# Nanobody design against a Clostridium four helix bundle protein

The target was a four helix bundle protein from Clostridium, or possibly one domain of it.

Target sequence: MEMHNNVRDFRQLKVWQMSISLMNEIYKVTSKFPIEEKYALTSQLLRASESISGNIAEGNSQLYVKKEINFLNTAIGSAAECRNWLIMAYNAGYITNTDFTYLDEQYESIIKMLFTMIKRIMNS

Starting nanobody, numbered sequentially along the chain: QVKLEESGGGLVQAGGSLRLSCAASERTVSRLDMAWFRQAPGAEREFVAVILWSDGSAYYADSVKGRFTISRDNAKVTVYLQMNNLKREDTAVYFCAVRRRGFVLTDPESYPYWGQGTQVTVSS

Modelled complex:
């Protein structure tokens, strides 16, 4: 199994920085959701948003390249999950079209960045 | 010390056009999201449009989508708002503002820096 040959810092990754910024925005957005969603839509969206940055950080810290790919792929899934919950929030009327469109496109960008990272790792 | 200076407001007939400008005093603003808000008499400030520094993407309030266009000139550290097909409902003081990342796009509290505002009056 191929190993990384140096110590890396996930805080330098653009995709990680973006995921943290978006997670903070999600915290503020969900604070406006009805209390009835506390253990439903709110909790699901928060968990998914946190999982993105967590999996990026954990993946970047892996010694084995194949393990890193697995974590990055999980982060892709979590970003897609955020897009799913945002659709539900928009359809329920909890967020505006402007906020939904912005957030949805930001998570799409994260997915593309993660996909590019995985392709680069696989081709090295 | 960030200073924002709006210009281009005035009196215009319904159906007409205006172009607002906002110049920033600090080069560092070129790495921040720049936005326009407006405030009609007796109302709260409402989001109009924002342009991201990261990729130049623009997002609009539903009430102005298709009629207003936000753009920026990073060399001059200036943001513009082209307002076409103006309606009486567009009458307001228009404020330029600068957002920090990690805060809600459409929330005035996300914007630590504001201009003094420029009056736009649409007559029928």
């Amino acid at each position: 199994m191929e190993m990384h040959n140096n110590v890396r810092d996930f805080r330098q990754l653009k995709v990680w920085q973006m995921s943290i910024s978006l997670m903070n925005e999600i915290y503020k957005v969900t604070s406006k959701f009805p209390i009835e969603e506390k253990y439903a839509l709110t909790s699901q969206l928060l968990r998914a948003s946190e999982s993105i940055s967590g999996n990026i950080a954990e993946g970047n810290s892996q010694l084995y390249v194949k393990k890193e790919i697995n974590f990055l792929n999980t982060a892709i899934g979590s970003a897609a999950e955020c897009r799913n919950w945002l659709i539900m929030a928009y359809n329920a009327g909890y967020i505006t079209n402007t906020d939904f469109t912005y957030l949805d496109e930001q998570y799409e960008s994260i997915i593309k960045m993660l996909f590019t990272m995985i392709k680069r790792i696989m081709n090295s | 010390q960030v200073k924002l200076e709006e210009s281009g407001g005035g009196l215009v007939q319904a159906g007409g056009s205006l172009r607002l400008s906002c110049a920033a005093s600090e080069r560092t603003v070129s790495r921040l999201d720049m936005a326009w808000f407006r405030q009609a008499p007796g109302a709260e400030r409402e989001f109009v449009a924002v342009i991201l520094w990261s990729d130049g993407s623009a997002y609009y309030a539903d009430s102005v989508k298709g009629r207003f266009t936000i753009s920026r000139d990073n060399a001059k550290v200036t943001v513009y708002l082209q307002m076409n097909n103006l309606k009486r409902e567009d009458t307001a003081v228009y404020f330029c503002a600068v957002r920090r990342r990690g805060f809600v796009l459409t929330d005035p509290e996300s914007y630590p820096y504001w201009g003094q505002g420029t009056q736009v009056t649409v007559s029928s």

All structures and binding outcomes here come from computation, and nothing was measured experimentally.

## The surface around target Y102 and K28

The first variant was Y59D/L105T. In the binder's CDR2, Y59 lay against target T101, Y102 and E105 and hydrogen-bonded to E105, while L105 in CDR3 also rested on Y102. The modelled interface deteriorated sharply, and no reliable binding orientation emerged. Both edits reduced the nonpolar surface covering Y102, and the aspartate would have brought a negative charge near E105. Either effect could have been responsible.

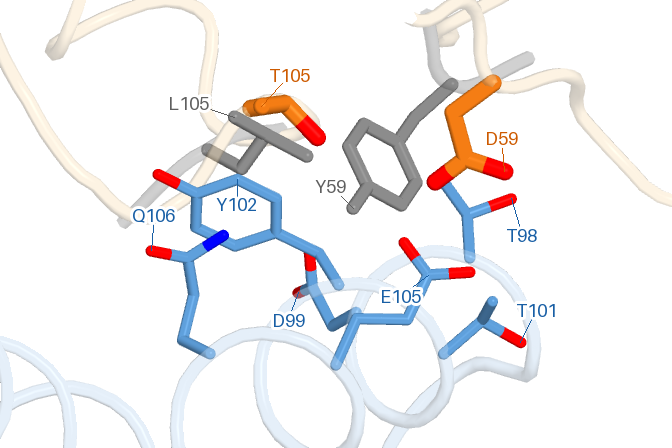
Y59D/L105T near target T101, Y102 and E105, with old side chains in gray, new ones in orange and target residues in blue. Throughout, dashed lines are the polar contacts of just the one model drawn; the description keeps to bonds found in a majority of the models.

D55G/F103Y/L105I was also built on the starting design, where D55 in CDR2 had no stable partner, F103 in CDR3 leaned on target K28, and L105 met target Y102. Predicted binding was essentially unchanged. I105 kept the Y102 contact, Y103 only grazed target E25 and K28, and binder R99 lost its salt bridge to E25. Small gains and losses may have cancelled, and the starting sequence remained the working design.

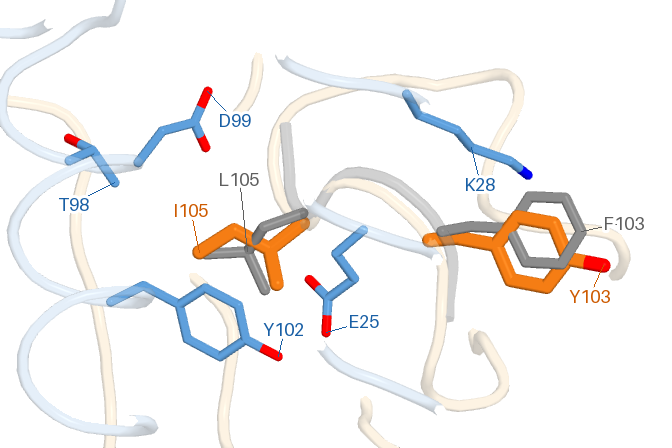
L105I and F103Y beside target E25, K28 and Y102.

V104I/L105I altered adjacent CDR3 residues that touched target K28 and Y102, respectively. This pair was expected to enhance affinity and became the working design. I104 reached target V29 as well as K28, while I105 stayed against Y102. The extra methylene at 104 plausibly covered more nonpolar surface, although its contribution could not be separated from that of I105.

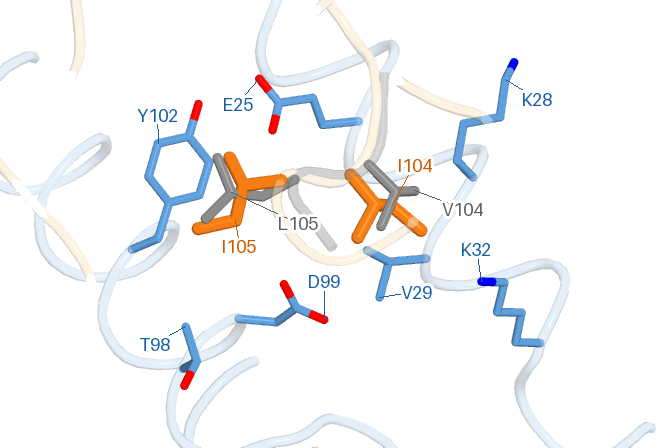
V104I/L105I with target K28, V29 and Y102.

I104N/D107W replaced that isoleucine, which lay on target K28 and V29, and a CDR3 aspartate that formed a salt bridge with target K32. The modelled interaction got much weaker, leaving the nanobody without a dependable placement. Asparagine is a poor partner for valine, and tryptophan adds bulk while removing the charge pair, so both edits were plausible causes.

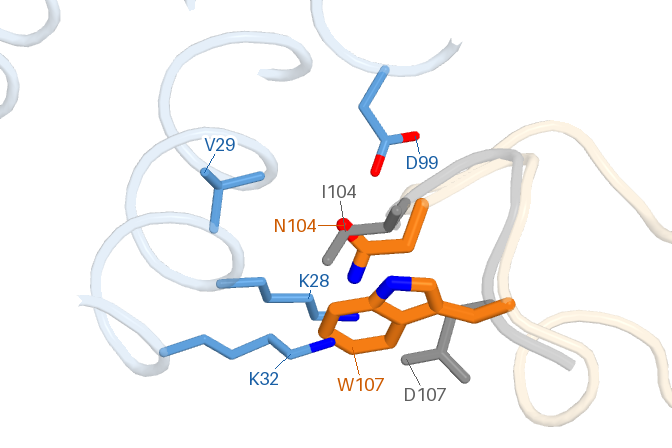
I104N/D107W near target K28, V29, K32 and D99.

## CDR2 and the central stretch of CDR3

In S54V/F103Y/S110G, the two serines, in CDR2 and CDR3, had made no persistent target contact, whereas F103 had rested on target K28. The modelled interface improved, and all three edits entered the working design. Y103 still lay against K28, and V54 and G110 stayed off the target. The backbone of binder G102 gained a hydrogen bond to K28, while binder I104 left K28 and picked up target D99 and Y102. This suggested that CDR3 had settled into a better fit. No single edit could be credited, especially as F103Y had already appeared in a neutral variant.

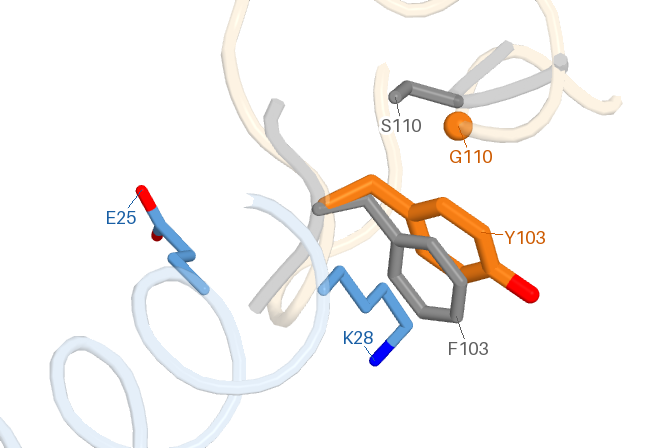
F103Y and S110G, with target E25 and K28.

L52G removed a CDR2 side chain that, in the working design, only brushed target Y102 and Q106. It was predicted to impair binding severely, and no convincing complex formed in the model. Such light contacts hardly explained the loss. Leucine may have braced the neighbouring binding residues, or glycine may have left CDR2 too flexible.

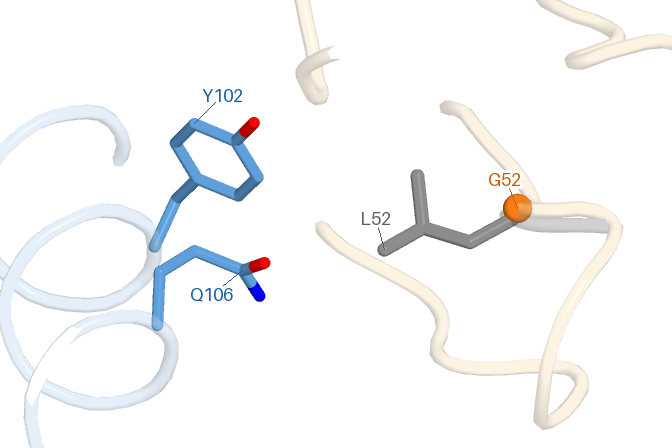
L52G near target Y102 and Q106, with the variant superimposed on the earlier design's pose.

I104K changed the binder residue now nestled among target V29, D99, Y102 and L103. This edit was expected to reduce affinity greatly, and the nanobody's position became uncertain. Although D99 offered an opposite charge, the site was largely nonpolar, and burying a lysine there probably cost more than a salt bridge could repay.

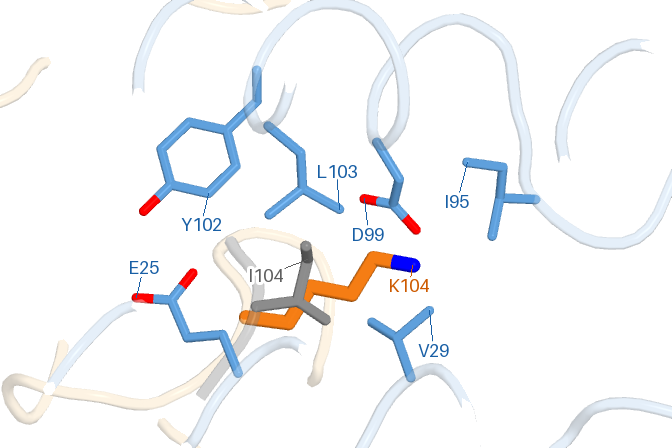
I104K overlaid on the earlier design's pose, among target V29, D99, Y102 and L103.

T28S/R101A/I105L combined edits to binder T28 in CDR1, which had no regular target contact, R101 in CDR3, which skimmed target S21, and I105, which lay on target Y102. A large deterioration of the modelled interface followed. S28 and A101 made no lasting contacts and L105 still met Y102, but binder G102 lost its backbone hydrogen bond to target K28. A shift in CDR3 seemed possible, though the responsible edit was not isolated.

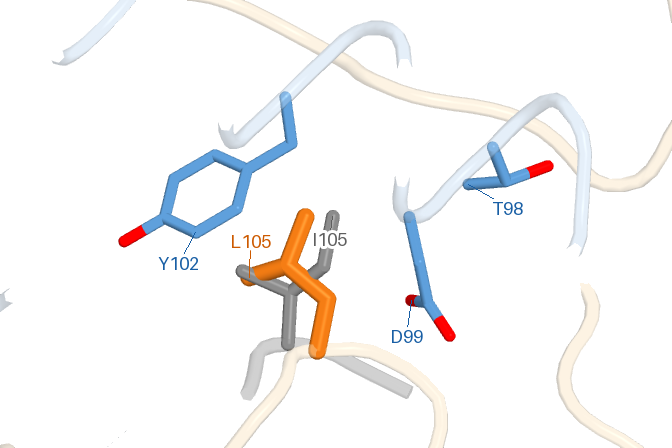
I105L beside target T98, D99 and Y102.

## The margins of the interface

R101P/P112V changed two CDR3 positions: R101 made glancing contact with target S21, and P112 had no steady partner. Expected affinity stayed about level, so the working design was retained. P101 grazed S21 much as arginine had, and V112 remained out of contact. The arginine side chain was therefore probably dispensable.

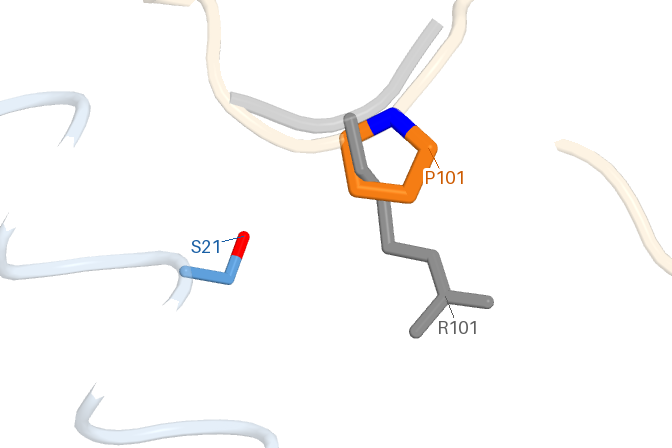
R101P next to target S21.

D55G/G56E edited two CDR2 residues that did not consistently touch the target. The modelled interaction was about as strong as before, and the pair was not carried forward. Neither new residue engaged the target, so moving the negative charge along this loop apparently mattered little.

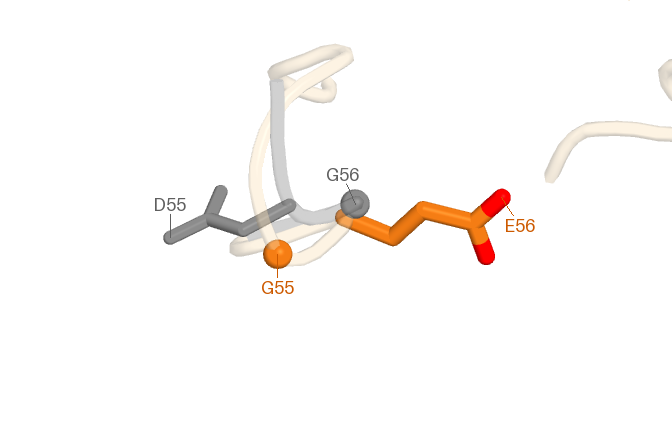
D55G/G56E, with no target residue near enough to be drawn.

## CDR3 along target S21 to K28, and nearby CDR1

G102A/Y103G altered both binder residues that engaged target K28, G102 through a backbone hydrogen bond and Y103 through side-chain packing. The variant was predicted to impair binding. A102 merely brushed target E25, G103 scarcely reached E25 and K28, and binder I104 lost target D99, Y102 and L103. New hydrogen bonds, from binder Y59 to target Q106 and from binder R101 to target S21 and Q106, did not appear to make up for the disrupted packing.

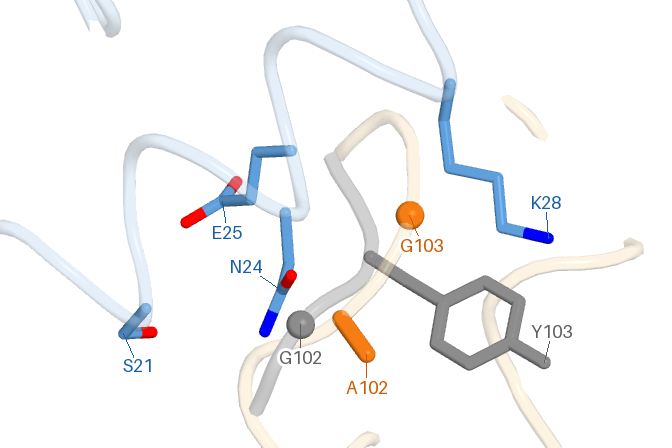
G102A/Y103G facing target S21, N24, E25 and K28.

L32K replaced a leucine in the binder's CDR1 that had no sustained contact with the target. The modelled interaction got stronger, and the edit joined the working design. The lysine made no sustained contact either, so contacts did not explain the gain. An indirect effect on loop shape or overall charge was conceivable.

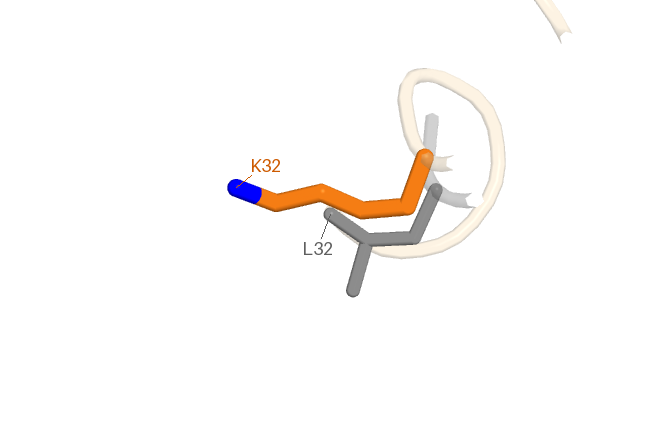
L32K in the binder, with no target residue close enough to show.

R101G/G102A/Y103L rewrote three consecutive CDR3 residues. R101 had lightly touched target Q17 and S21, the G102 backbone now hydrogen-bonded to both S21 and K28, and Y103 lay along K28. The modelled interface deteriorated markedly. The new leucine preserved packing on K28, but G101 lost contact and A102 only skimmed target S21, N24 and E25, without the hydrogen bonds. Glycine can adopt backbone angles that alanine disfavors, which may have mattered at 102.

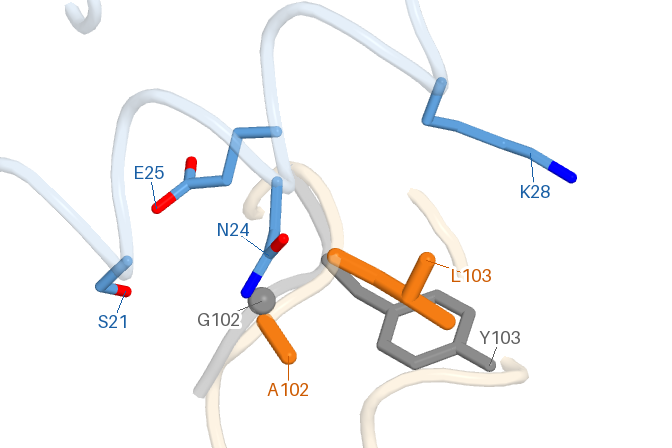
G102A and Y103L alongside target S21, N24, E25 and K28.

R101P/G102A/I104F again changed the arginine near target Q17 and S21 and the glycine bonded to S21 and K28, along with the isoleucine seated among target V29, D99, Y102 and L103. It was expected to reduce affinity substantially. P101 still grazed S21, while A102 kept the S21 bond and packed against target N24 but lost the K28 bond. F104 touched the same residues as isoleucine had, yet binder T106 no longer packed against D99. Since R101P had been tolerated in another variant, suspicion fell on the alanine, the bulkier phenylalanine, or both.

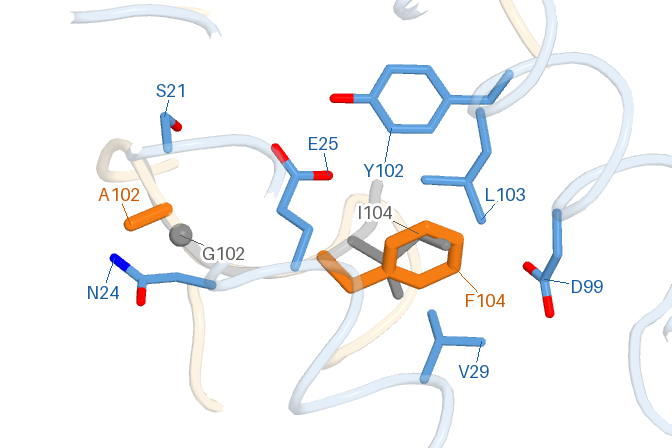
I104F and G102A with target S21, N24, V29, D99, Y102 and L103.

Y103I/I104S replaced the binder tyrosine on target K28 and the isoleucine contacting target V29, D99, Y102 and L103. The modelled interaction became far weaker. I103 maintained contact with K28, but S104 traded its packing for a hydrogen bond to D99. Binder G102 lost its bond to K28, although binder L52 gained packing on target Y102. Leaving the nonpolar site unfilled was a likely cause, with a possible contribution from Y103I.

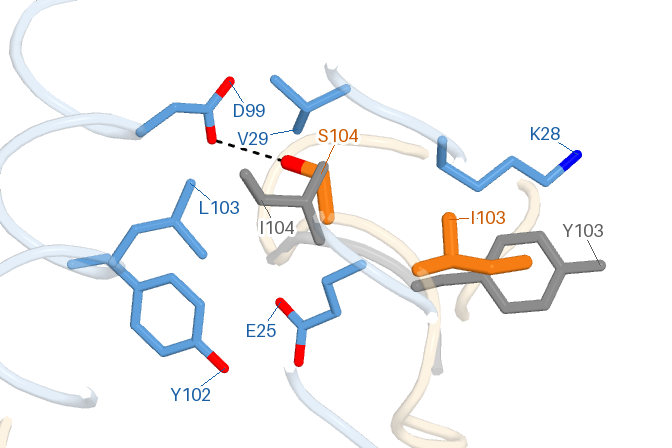
I104S and Y103I near target K28, V29, D99, Y102 and L103.

## The resulting interface

The best design overall carried L32K, S54V, F103Y, V104I, L105I and S110G. Its interface was modelled with confidence, and it was predicted to bind far better than the starting nanobody.

Final sequence: QVKLEESGGGLVQAGGSLRLSCAASERTVSRKDMAWFRQAPGAEREFVAVILWVDGSAYYADSVKGRFTISRDNAKVTVYLQMNNLKREDTAVYFCAVRRRGYIITDPEGYPYWGQGTQVTVSS

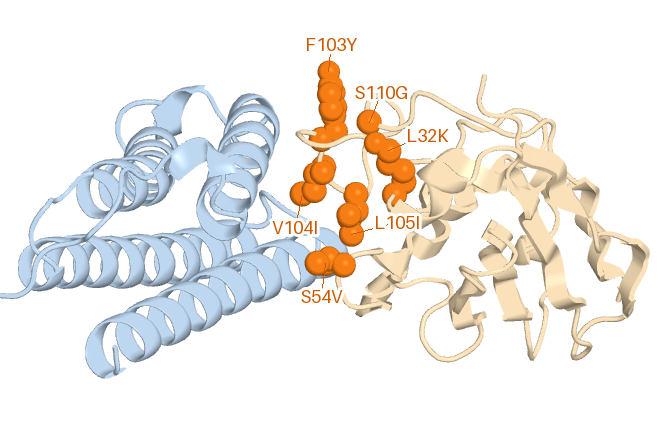
The whole final complex, with the target in pale blue, the binder in pale orange and side chains that differ from the start as orange spheres.

The predictions favored a medium-sized hydrophobic side chain, isoleucine, at binder position 104, filling the site formed by target V29, D99, Y102 and L103. Target Y102 was further covered by binder I105 and Y59, the latter also hydrogen-bonding to target E105. Beside target K28, the favored arrangement was tyrosine at 103, preceded by a glycine whose backbone bonded to target S21 and K28.

Polar contacts surrounded this core. Binder R99 paired with target E25 and hydrogen-bonded to Y102, binder T106 bonded to target D99, and the backbone of binder framework residue Y60 bonded to target T98. None of these three binder positions was varied. Positions 55, 56, 101 and 112 tolerated some changes, and lysine was preferred to leucine at binder position 32 for reasons that stayed unclear.

The predictions argued most directly against lysine at 104 and glycine at 52. With less certainty, because the edits came in combinations, they also disfavored asparagine, serine or phenylalanine at 104, alanine at 102, and small polar replacements for the binder residues covering target Y102.